# Tuning a helical minibinder against a YlbF family regulator

The target is a YlbF family regulator from an unclassified Ruminococcus. Its binding site is largely helical and mixes aromatic and aliphatic side chains with charged ones.

Target sequence: MDIIKMTRELGKAIQQDERYVAYNLAKTANDNDTELQTLISDFDKKRVTLNEEVCKEDKNTDIIKALDDDIKDLYGRIMSNPNMVIFNGAKNSLEQLISEVNQIITMCANGEDPDTCEVSHGCSGSCSTCGGCH

The binder is a three-helix miniprotein of 68 residues.

Starting sequence: MSKLEQVFPYMALLLAIEAAPDDEAREAAERVFEELVREARRRGKHGQRRLLREFARIALEVRRIRRQ

In silico complex, binder last:
């Protein structure tokens, strides 16, 4: 039994999985959403301008506050866009699948029973207490 | 899809750093953010890592200005 061959078959199965397909469809829908891409472009322009002002020795705090307010408004509009919502959900679902696969592989390498080892949710379930939060 | 779009889900964490009510909350959010930066590095996403660091620096400066 060739472990690497089996792993390549797992990769093929992942690419046929509905979560992978949904993620890539959502990514394409995001790229084709002209309104969303305009909001993202506006956000990026204001981000660049804000970074430039923050880096000045004689920075203008009123300008910084105004740009920060604009950026927060644009961020809210971007994140509420239906295509962005779908993309984030699909991304999370695919990431959960990959996390589960990785946990099983790691637990088996540590001697746990492949048929009964239990996976846990990653950070997706309770991020306030997990991961980089150490 | 731009690198900016890929980091948008993490912007909520940067807003939490900016708005944190005390140093304990800020430090907790910063620790989560640093793990994201390490993950971007492990994946070879150097552009994404650089963008995340820029956002963090801006968030901390905005926090300083608004709390004056």
């Amino acid at each position: 039994m060739d472990i690497i061959k089996m792993t390549r078959e797992l990769g093929k199965a992942i690419q046929q999985d509905e979560r992978y397909v949904a993620y890539n469809l959502a990514k394409t829908a995001n790229d084709n959403d002209t309104e969303l891409q305009t909001l993202i472009s506006d956000f990026d322009k204001k981000r660049v301008t804000l970074n430039e002002e923050v880096c000045k020795e004689d920075k203008n705090t009123d300008i910084i506050k105004a740009l920060d307010d604009d950026i927060k408004d644009l961020y809210g509009r971007i994140m509420s866009n239906p295509n962005m919502v779908i993309f984030n959900g699909a991304k999370n679902s695919l990431e959960q699948l990959i996390s589960e696969v990785n946990q099983i592989i790691t637990m088996c390498a540590n001697g746990e029973d492949p048929d009964t080892c239990e996976v846990s949710h990653g950070c997706s379930g309770s991020c306030s207490t997990c991961g980089g939060c150490h | 899809m731009s690198k900016l779009e890929q980091v948008f889900p993490y912007m909520a964490l940067l807003l939490a750093i900016e708005a944190a009510p005390d140093d304990e909350a800020r430090e907790a959010a910063e620790r989560v953010f640093e793990e994201l930066v390490r993950e971007a590095r492990r994946r070879g996403k150097h552009g994404q890592r650089r963008l995340l660091r820029e956002f963090a620096r801006i968030a901390l400066e905005v926090r300083r200005i608004r709390r004056q």

At the outset, binder helix 1 lies against the target's Phe43, Lys72 and Tyr75, while helix 3 runs from the target's Arg47 toward its Asp68 and Asp69. All structures and binding outcomes here are computed estimates, and none has been measured. Each step applies its changes to the best design so far, and the changed residues always belong to the binder.

## Step 1: Arginine in place of Leu15

Leu15, in helix 1, rests against the target's Lys72 and Tyr75. With arginine in its place, predicted binding rises sharply, and the change is kept.

The binder shifts, and Arg15 retains only the contact with Tyr75. The position may suit a side chain whose charged tip can face water, although the contacts alone do not explain so large a gain.

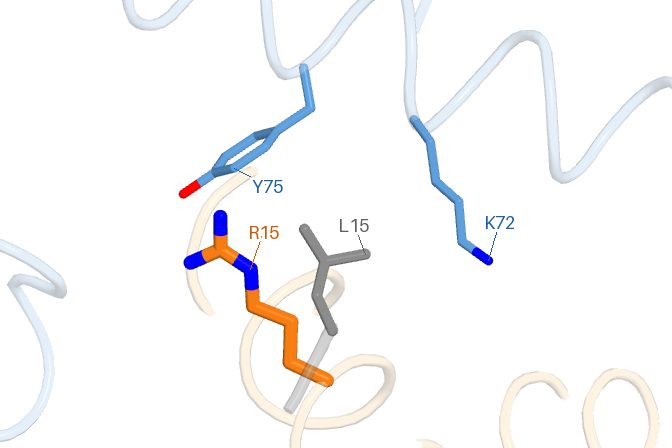
Arginine (orange) in place of Leu15 (gray), with the target's Lys72 and Tyr75 in blue. Only one of the repeated predictions is pictured each time, with dashes for its possible hydrogen bonds; the text goes by what most predictions agree on, which may be fewer bonds.

## Step 2: Phenylalanine in place of Tyr10

Tyr10, in helix 1, nestles against the target's Phe43, Arg47 and Ile71. Set against the best design so far, the phenylalanine variant is predicted to be far inferior, so tyrosine stays.

Phe10 makes no lasting contact, though the binder's Met11 now reaches the target's Lys72. Only a hydroxyl group has been removed, which suggests that it helps seat the ring.

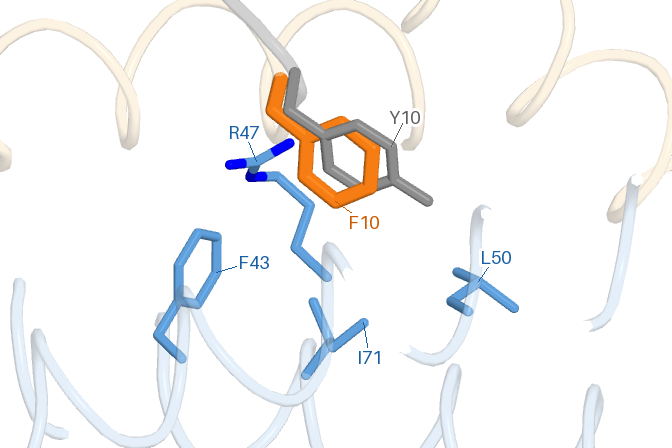
Phenylalanine in place of Tyr10, with the target's Phe43, Arg47, Leu50 and Ile71.

## Step 3: Valine in place of Ala56

Ala56, in helix 3, has no stable contact with the target. When valine is introduced, binding is expected to remain about the same, and alanine is retained.

Val56 also stays clear of the target, which probably explains the tolerance. The binder's Arg15 loses its contact with the target's Tyr75 at no evident cost.

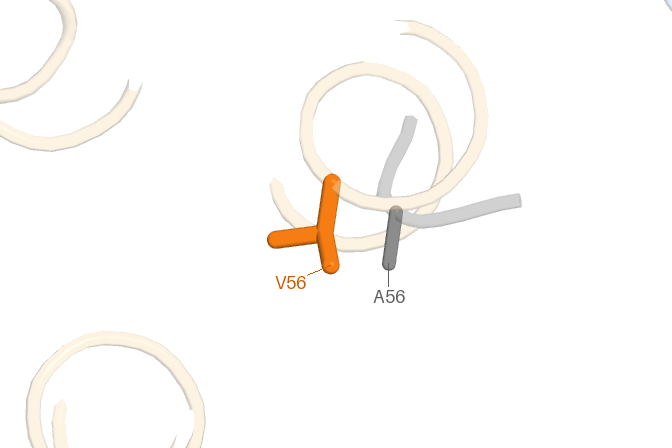
Valine in place of Ala56, with no target residue near enough to show.

## Step 4: Introducing Arg14, Leu15, Pro45 and Val59

The binder receives arginine in place of Leu14, leucine in place of Arg15, proline in place of Lys45 and valine in place of Ala59. Leu14 touches the target's Lys72 and Arg15 its Tyr75; the others make no regular contact. The modelled grip is greatly loosened, and the set is discarded.

The binder can no longer be placed reliably. Repulsion between Arg14 and Lys72 is plausible, as is a cost from undoing step 1, but the effects cannot be separated.

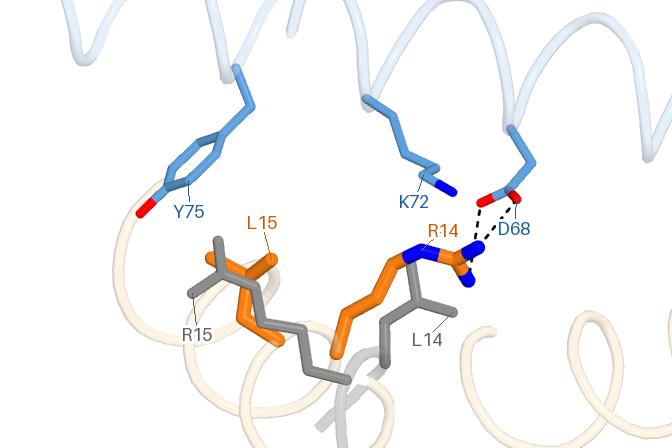
Arginine in place of Leu14 and leucine in place of Arg15, with the target's Asp68, Lys72 and Tyr75.

## Step 5: Lysine in place of Glu18

Glu18, in helix 1, forms a salt bridge with the target's Lys72 while lying near its like-charged Asp68. The lysine variant behaves in the model as a severely compromised binder, so glutamate stays.

No dependable binding arrangement emerges. Turning the attraction to Lys72 into repulsion probably outweighs any benefit near Asp68.

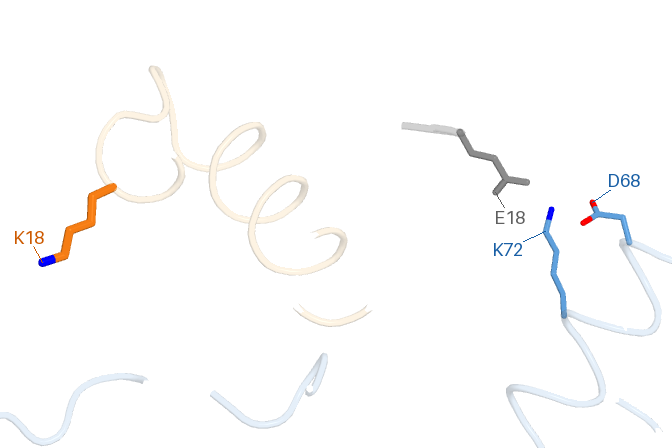
Lysine in place of Glu18, overlaid on the earlier design's pose, with the target's Asp68 and Lys72.

## Step 6: Glutamate in place of Arg15

Arg15 leans on the target's Tyr75. With glutamate in its place, predicted binding rises, and the change is carried forward.

Glu15 only grazes Tyr75, so closer packing is an unlikely explanation. Both charged residues outperform leucine, suggesting that polarity matters here. A negative charge may also better suit the neighbourhood of the target's Lys72, though no salt bridge appears.

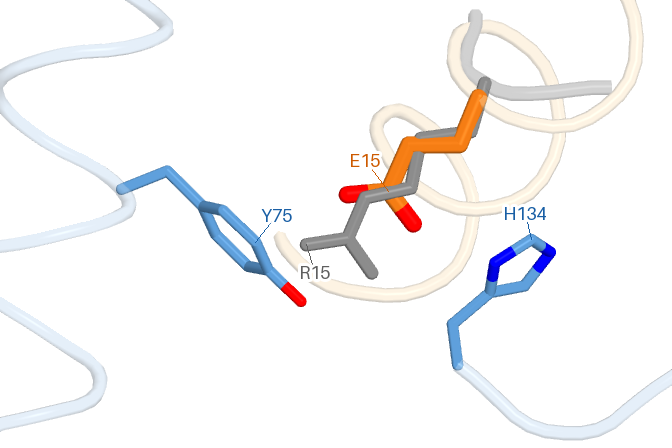
Glutamate in place of Arg15, with the target's Tyr75 and His134.

## Step 7: Lysine in place of Glu61

Glu61, in helix 3, touches the target's Val54 and forms a salt bridge with its loop residue Lys59. Compared with the best design so far, the lysine variant has far inferior predicted binding and is dropped.

The model finds no convincing placement for it. As in step 5, the likely cause is a positive charge facing a target lysine.

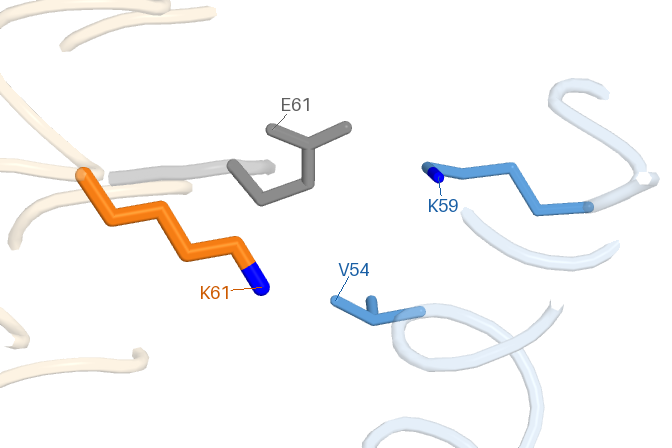
Lysine in place of Glu61, overlaid on the earlier design's pose, with the target's Val54 and Lys59.

## Step 8: Lysine in place of Glu54

Glu54, in helix 3, rests on the target's Asn51. When lysine is substituted, predicted binding persists essentially unchanged, and glutamate is retained.

Lys54 keeps that contact, while the binder's Arg43 comes near the target's like-charged Lys91. This reversal is probably tolerated because Asn51 is neutral and Glu54 has no salt bridge to lose at this stage.

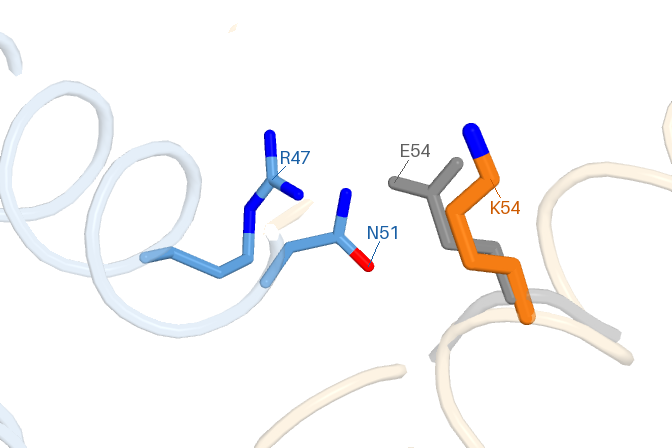
Lysine in place of Glu54, with the target's Arg47 and Asn51.

## Step 9: Introducing Met15, Ser42, Gln55 and Tyr66

This step puts methionine in place of Glu15, serine in place of Arg42, glutamine in place of Phe55 and tyrosine in place of Arg66. Glu15 grazes the target's Tyr75, Arg42 has no regular partner, and Phe55 lies on the target's Arg47. Arg66 holds the target's Lys65 and forms salt bridges with its Asp68 and Asp69. The predicted grip is greatly loosened, and nothing is kept.

In the shifted complex, Met15 meets Tyr75 and Gln55 scarcely reaches Arg47. Tyr66 hydrogen-bonds to Asp69 and the Lys65 backbone but cannot replace the salt bridges, one plausible cost among several.

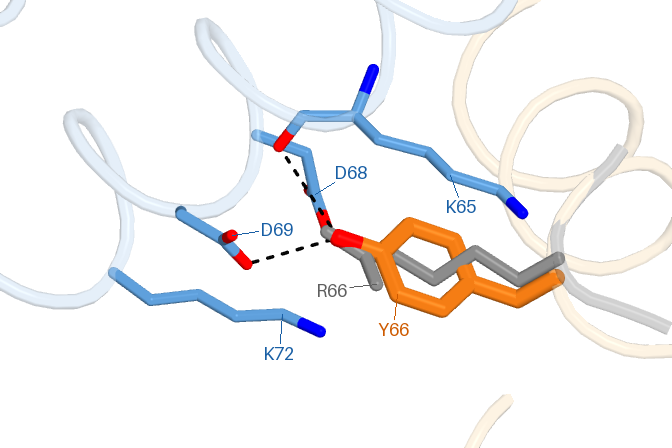
Tyrosine in place of Arg66, with the target's Lys65, Asp68, Asp69 and Lys72.

## Step 10: Introducing Phe10, Thr32, Tyr46 and Glu57

The changes are phenylalanine in place of Tyr10, threonine in place of Val32, tyrosine in place of His46 and glutamate in place of Arg57. Tyr10 contacts the target's Phe43, Arg47 and Ile71, and Arg57 brushes its Asn51 and Cys55; the others lack stable contacts. The variant behaves as a compromised binder in the model and is set aside.

The binder shifts, and none of the new residues engages the target. Step 2 makes Phe10 a reasonable suspect, without clearing the others.

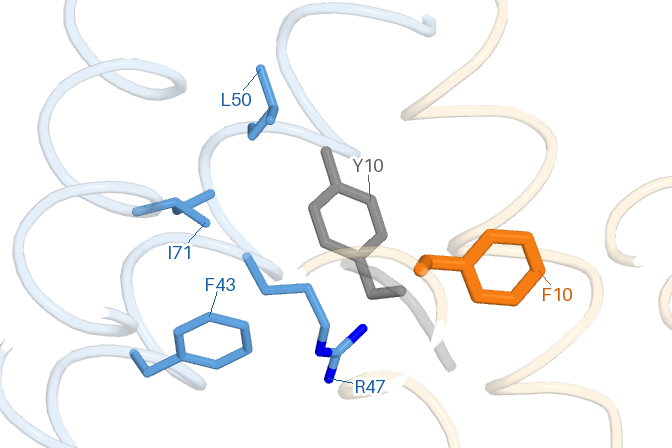
Phenylalanine in place of Tyr10, with the target's Phe43, Arg47, Leu50 and Ile71.

## Step 11: Introducing Met7, Arg14, Ser42 and Asn54

Here methionine goes in place of Val7, arginine in place of Leu14, serine in place of Arg42 and asparagine in place of Glu54. Val7 touches the target's Phe43 and Tyr75, Leu14 its Lys72 and Glu54 its Asn51; Arg42 has no steady partner. Predicted binding drops steeply, and the set is rejected.

None of these positions holds a contact in the shifted complex, and the binder's Tyr10 leaves the target's Ile71. Disrupted packing along helix 1 is a likely cause, though no single change is isolated.

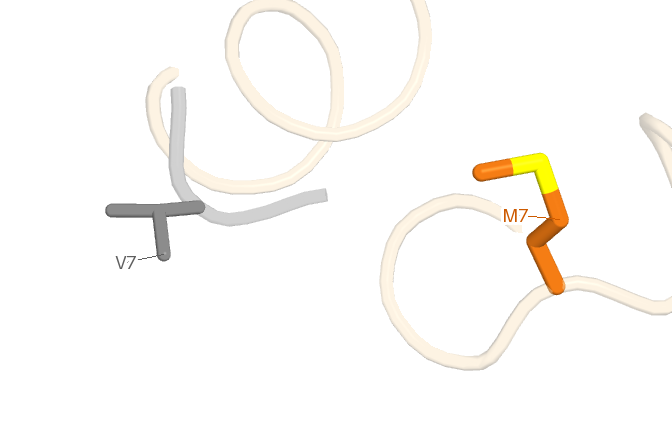
Methionine in place of Val7, with the old binder overlaid on the new pose and no target residue near enough to show.

## Step 12: Tyrosine in place of Leu4

Leu4, early in helix 1, sits among the target's Ile40, Met84 and Phe87. Set against the best design so far, the tyrosine variant is predicted to be inferior, so leucine stays.

Tyr4 keeps those partners and adds others, including hydrogen bonds to the target's Asp31 and Gln37. However, the binder's Lys3, Gln6 and Tyr10 lose contact with the target's Asp44, Arg47 and Ile71, respectively. The larger ring seems to gain locally at the expense of the rest of the helix.

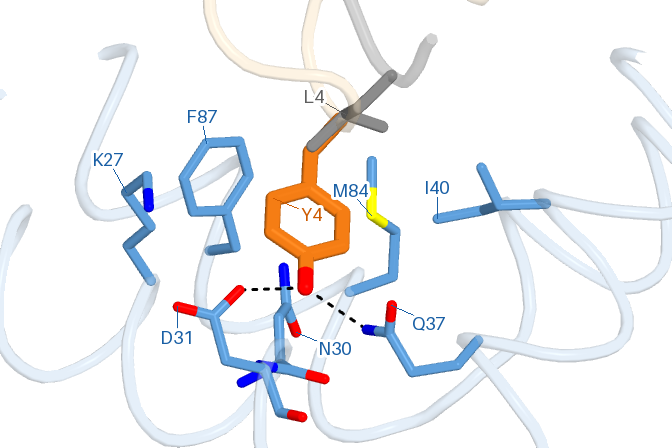
Tyrosine in place of Leu4, with target residues including Asp31, Gln37, Ile40, Met84 and Phe87.

## Step 13: Introducing Phe10, Arg15, Leu58 and Val59

This variant has phenylalanine in place of Tyr10, arginine in place of Glu15, leucine in place of Ile58 and valine in place of Ala59. Tyr10 meets the target's Phe43, Arg47 and Ile71, Glu15 skims its Tyr75, and Ile58 touches its Leu50 and Asn51; Ala59 stands apart. With these changes, binding is expected to weaken, and none is adopted.

The binder shifts. Arg15 rests on Tyr75 and Leu58 additionally reaches the target's Val54, but Phe10 and Val59 lack stable contacts. Steps 2 and 6 suggest that positions 10 and 15 both contribute to the loss.

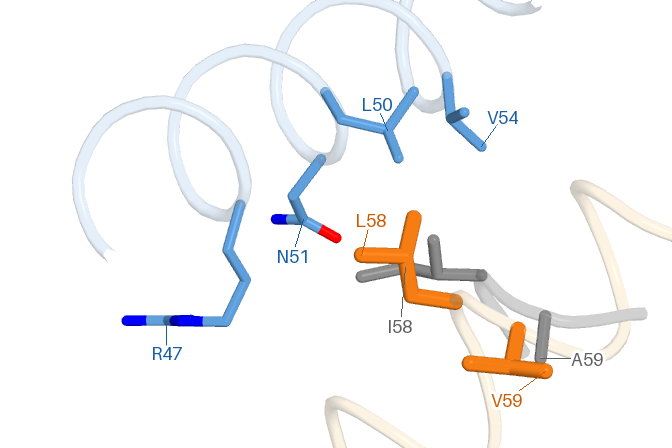
Leucine in place of Ile58 and valine in place of Ala59, with the target's Arg47, Leu50, Asn51 and Val54.

## Step 14: Leucine in place of Phe8

Phe8, in helix 1, only brushes the target's Tyr75 at this stage. Putting leucine there loosens the predicted grip, so phenylalanine remains.

Leu8 settles against the target's Ile40, Phe43 and Tyr75, with a backbone hydrogen bond to the last. Yet the binder moves, parting its Leu4 from the target's Met84 and its Gln6 from the target's Arg47. The new packing apparently competes with a better overall arrangement.

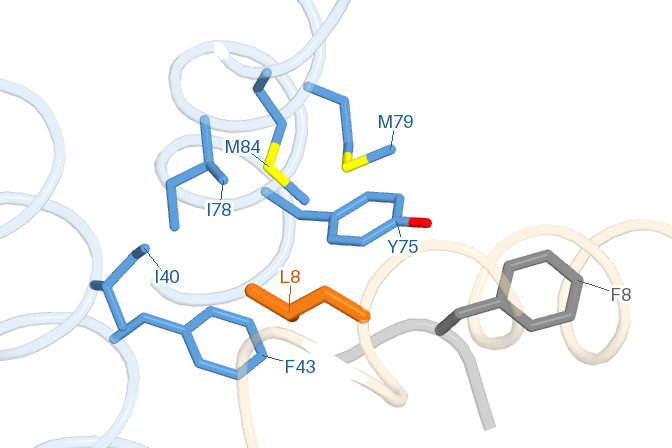
Leucine in place of Phe8, with target residues including Ile40, Phe43 and Tyr75.

## Step 15: Asparagine in place of Ile58

Ile58, in helix 3, lies against the target's Leu50 and Asn51. The asparagine variant behaves in the model much like the best design so far, and isoleucine is retained.

Asn58 gives up Leu50 but hydrogen-bonds to Asn51. The polar interaction may compensate for the lost hydrophobic one.

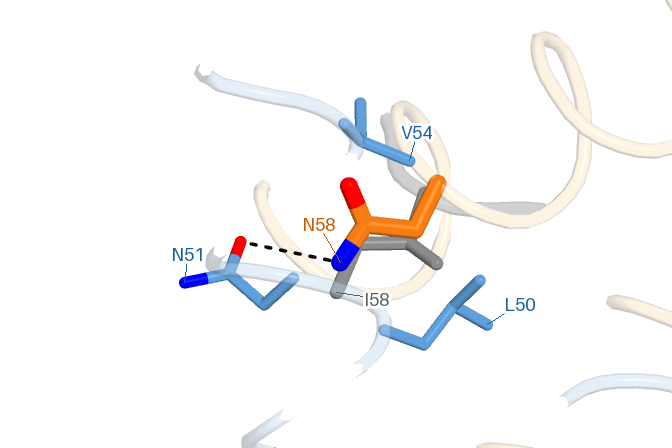
Asparagine in place of Ile58, with the target's Leu50, Asn51 and Val54.

## Step 16: Leucine in place of Phe55

Phe55, in helix 3, lies on the target's Arg47. With leucine in its place, predicted binding drops, and the change is discarded.

Leu55 still touches Arg47, but the binder shifts and its Gln6 loses a hydrogen bond to that residue. A flat aromatic ring may support the arginine better than a branched side chain does.

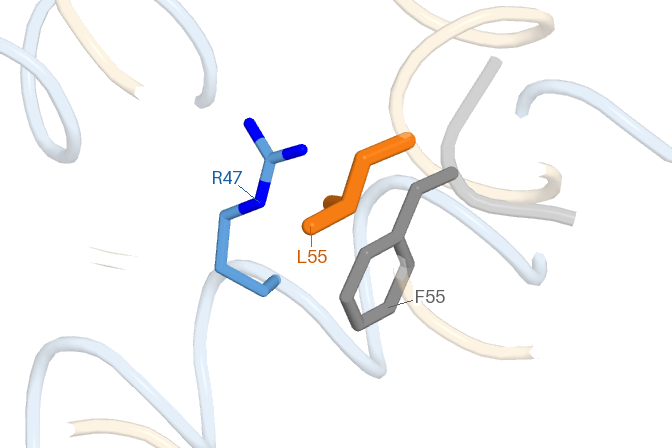
Leucine in place of Phe55, with the target's Arg47.

## Step 17: Introducing Val17, Gln45, Val56 and Asp57

The binder takes valine in place of Ile17, glutamine in place of Lys45, valine in place of Ala56 and aspartate in place of Arg57. Only Arg57 reaches the target, lightly touching its Asn51 and Cys55. Set against the best design so far, the variant is predicted to be superior, and all four changes are kept.

None of the new residues makes a lasting contact, so the contacts do not explain the gain. Reduced positive charge or altered internal packing might contribute. Val56 alone made little difference in step 3, and no single change can be credited.

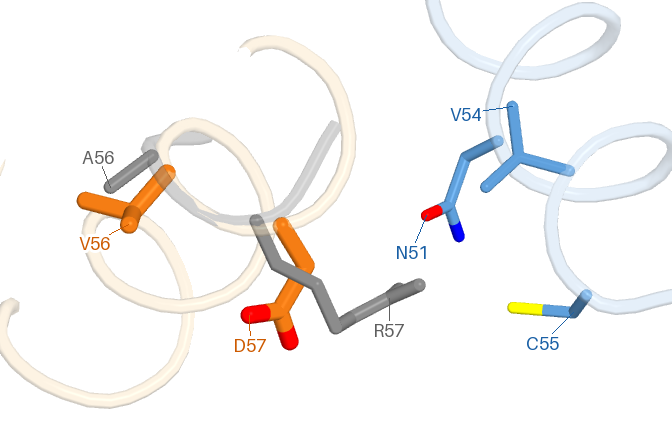
Aspartate in place of Arg57 and valine in place of Ala56, with the target's Asn51, Val54 and Cys55.

## Step 18: Serine in place of Glu35

Glu35, in helix 2, has no consistent partner on the target. When serine is introduced, predicted binding stays about level, and glutamate is retained.

Ser35 is likewise unengaged, suggesting that this position contributes little to the interface.

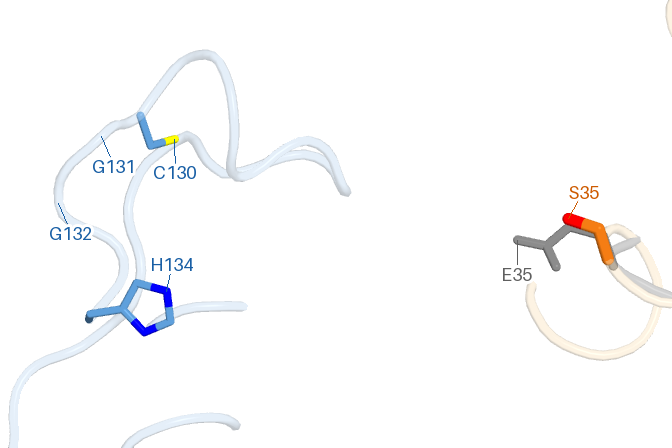
Serine in place of Glu35, with the target's Cys130, Gly131, Gly132 and His134.

## Step 19: Arginine in place of Lys3

Lys3, in helix 1, touches the target's Asp44. Putting arginine there leaves the modelled grip much as it was, so lysine stays.

Arg3 keeps the contact and adds a salt bridge to Asp44. Such a pair may gain little when water can already satisfy both charges.

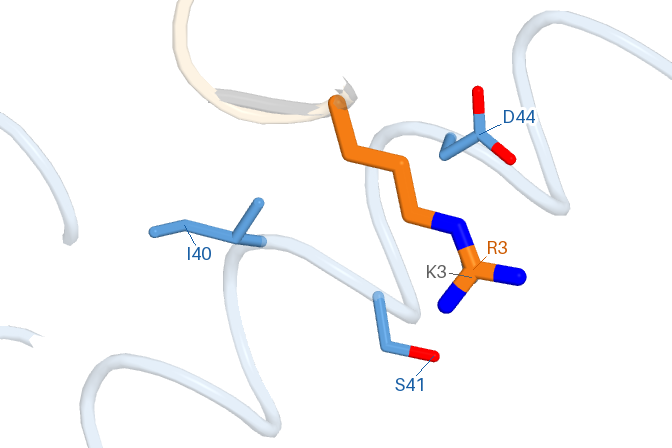
Arginine in place of Lys3, with the target's Ile40, Ser41 and Asp44.

## The resulting design

The best design overall comes from step 17. Relative to the start, it has glutamate in place of Leu15, valine in place of Ile17, glutamine in place of Lys45, valine in place of Ala56 and aspartate in place of Arg57. Its predicted binding is far better, and its interface is modelled with confidence.

Final sequence: MSKLEQVFPYMALLEAVEAAPDDEAREAAERVFEELVREARRRGQHGQRRLLREFVDIALEVRRIRRQ

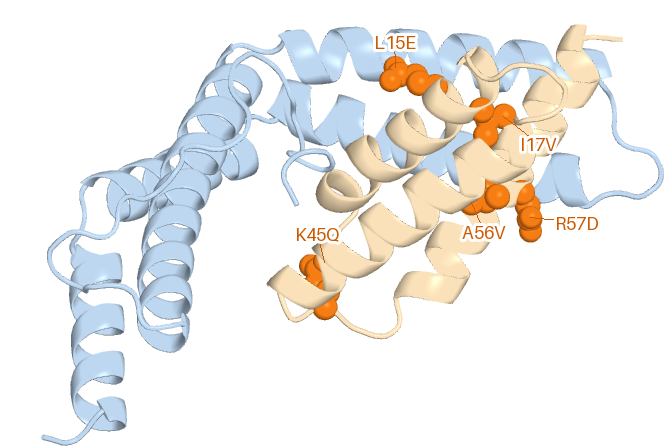
The whole final complex, with the target in pale blue, the binder in pale orange and side chains that differ from the start as orange spheres.

## What this target wants from a binder

Along helix 1, the predictions favor moderately sized hydrophobic side chains: Leu4 against the target's Ile40, Met84 and Phe87, Val7 and Met11 against its Phe43 and Tyr75, and Leu14 against its Lys72. They also favor Tyr10, complete with its hydroxyl, and the aromatic Phe55 of helix 3, both beside the target's Arg47.

Around this packing, the predictions favor complementary charges. The binder's Glu18 and Glu61 pair with the target's Lys72 and Lys59, and reversing either is very costly. Its Arg66 pairs with the target's Asp68 and Asp69, although that position is never changed alone. Binder position 15 does best with glutamate among the residues tried, while positions 3, 35, 54, 56 and 58 each tolerate an alternative.

The changes to avoid, on these predictions, are those that point a positive charge at a target lysine, remove the hydroxyl of Tyr10, put a bulky ring in place of Leu4, or put leucine in place of Phe8 or Phe55. The models favor preserving the fit of the whole interface over adding contacts at one residue.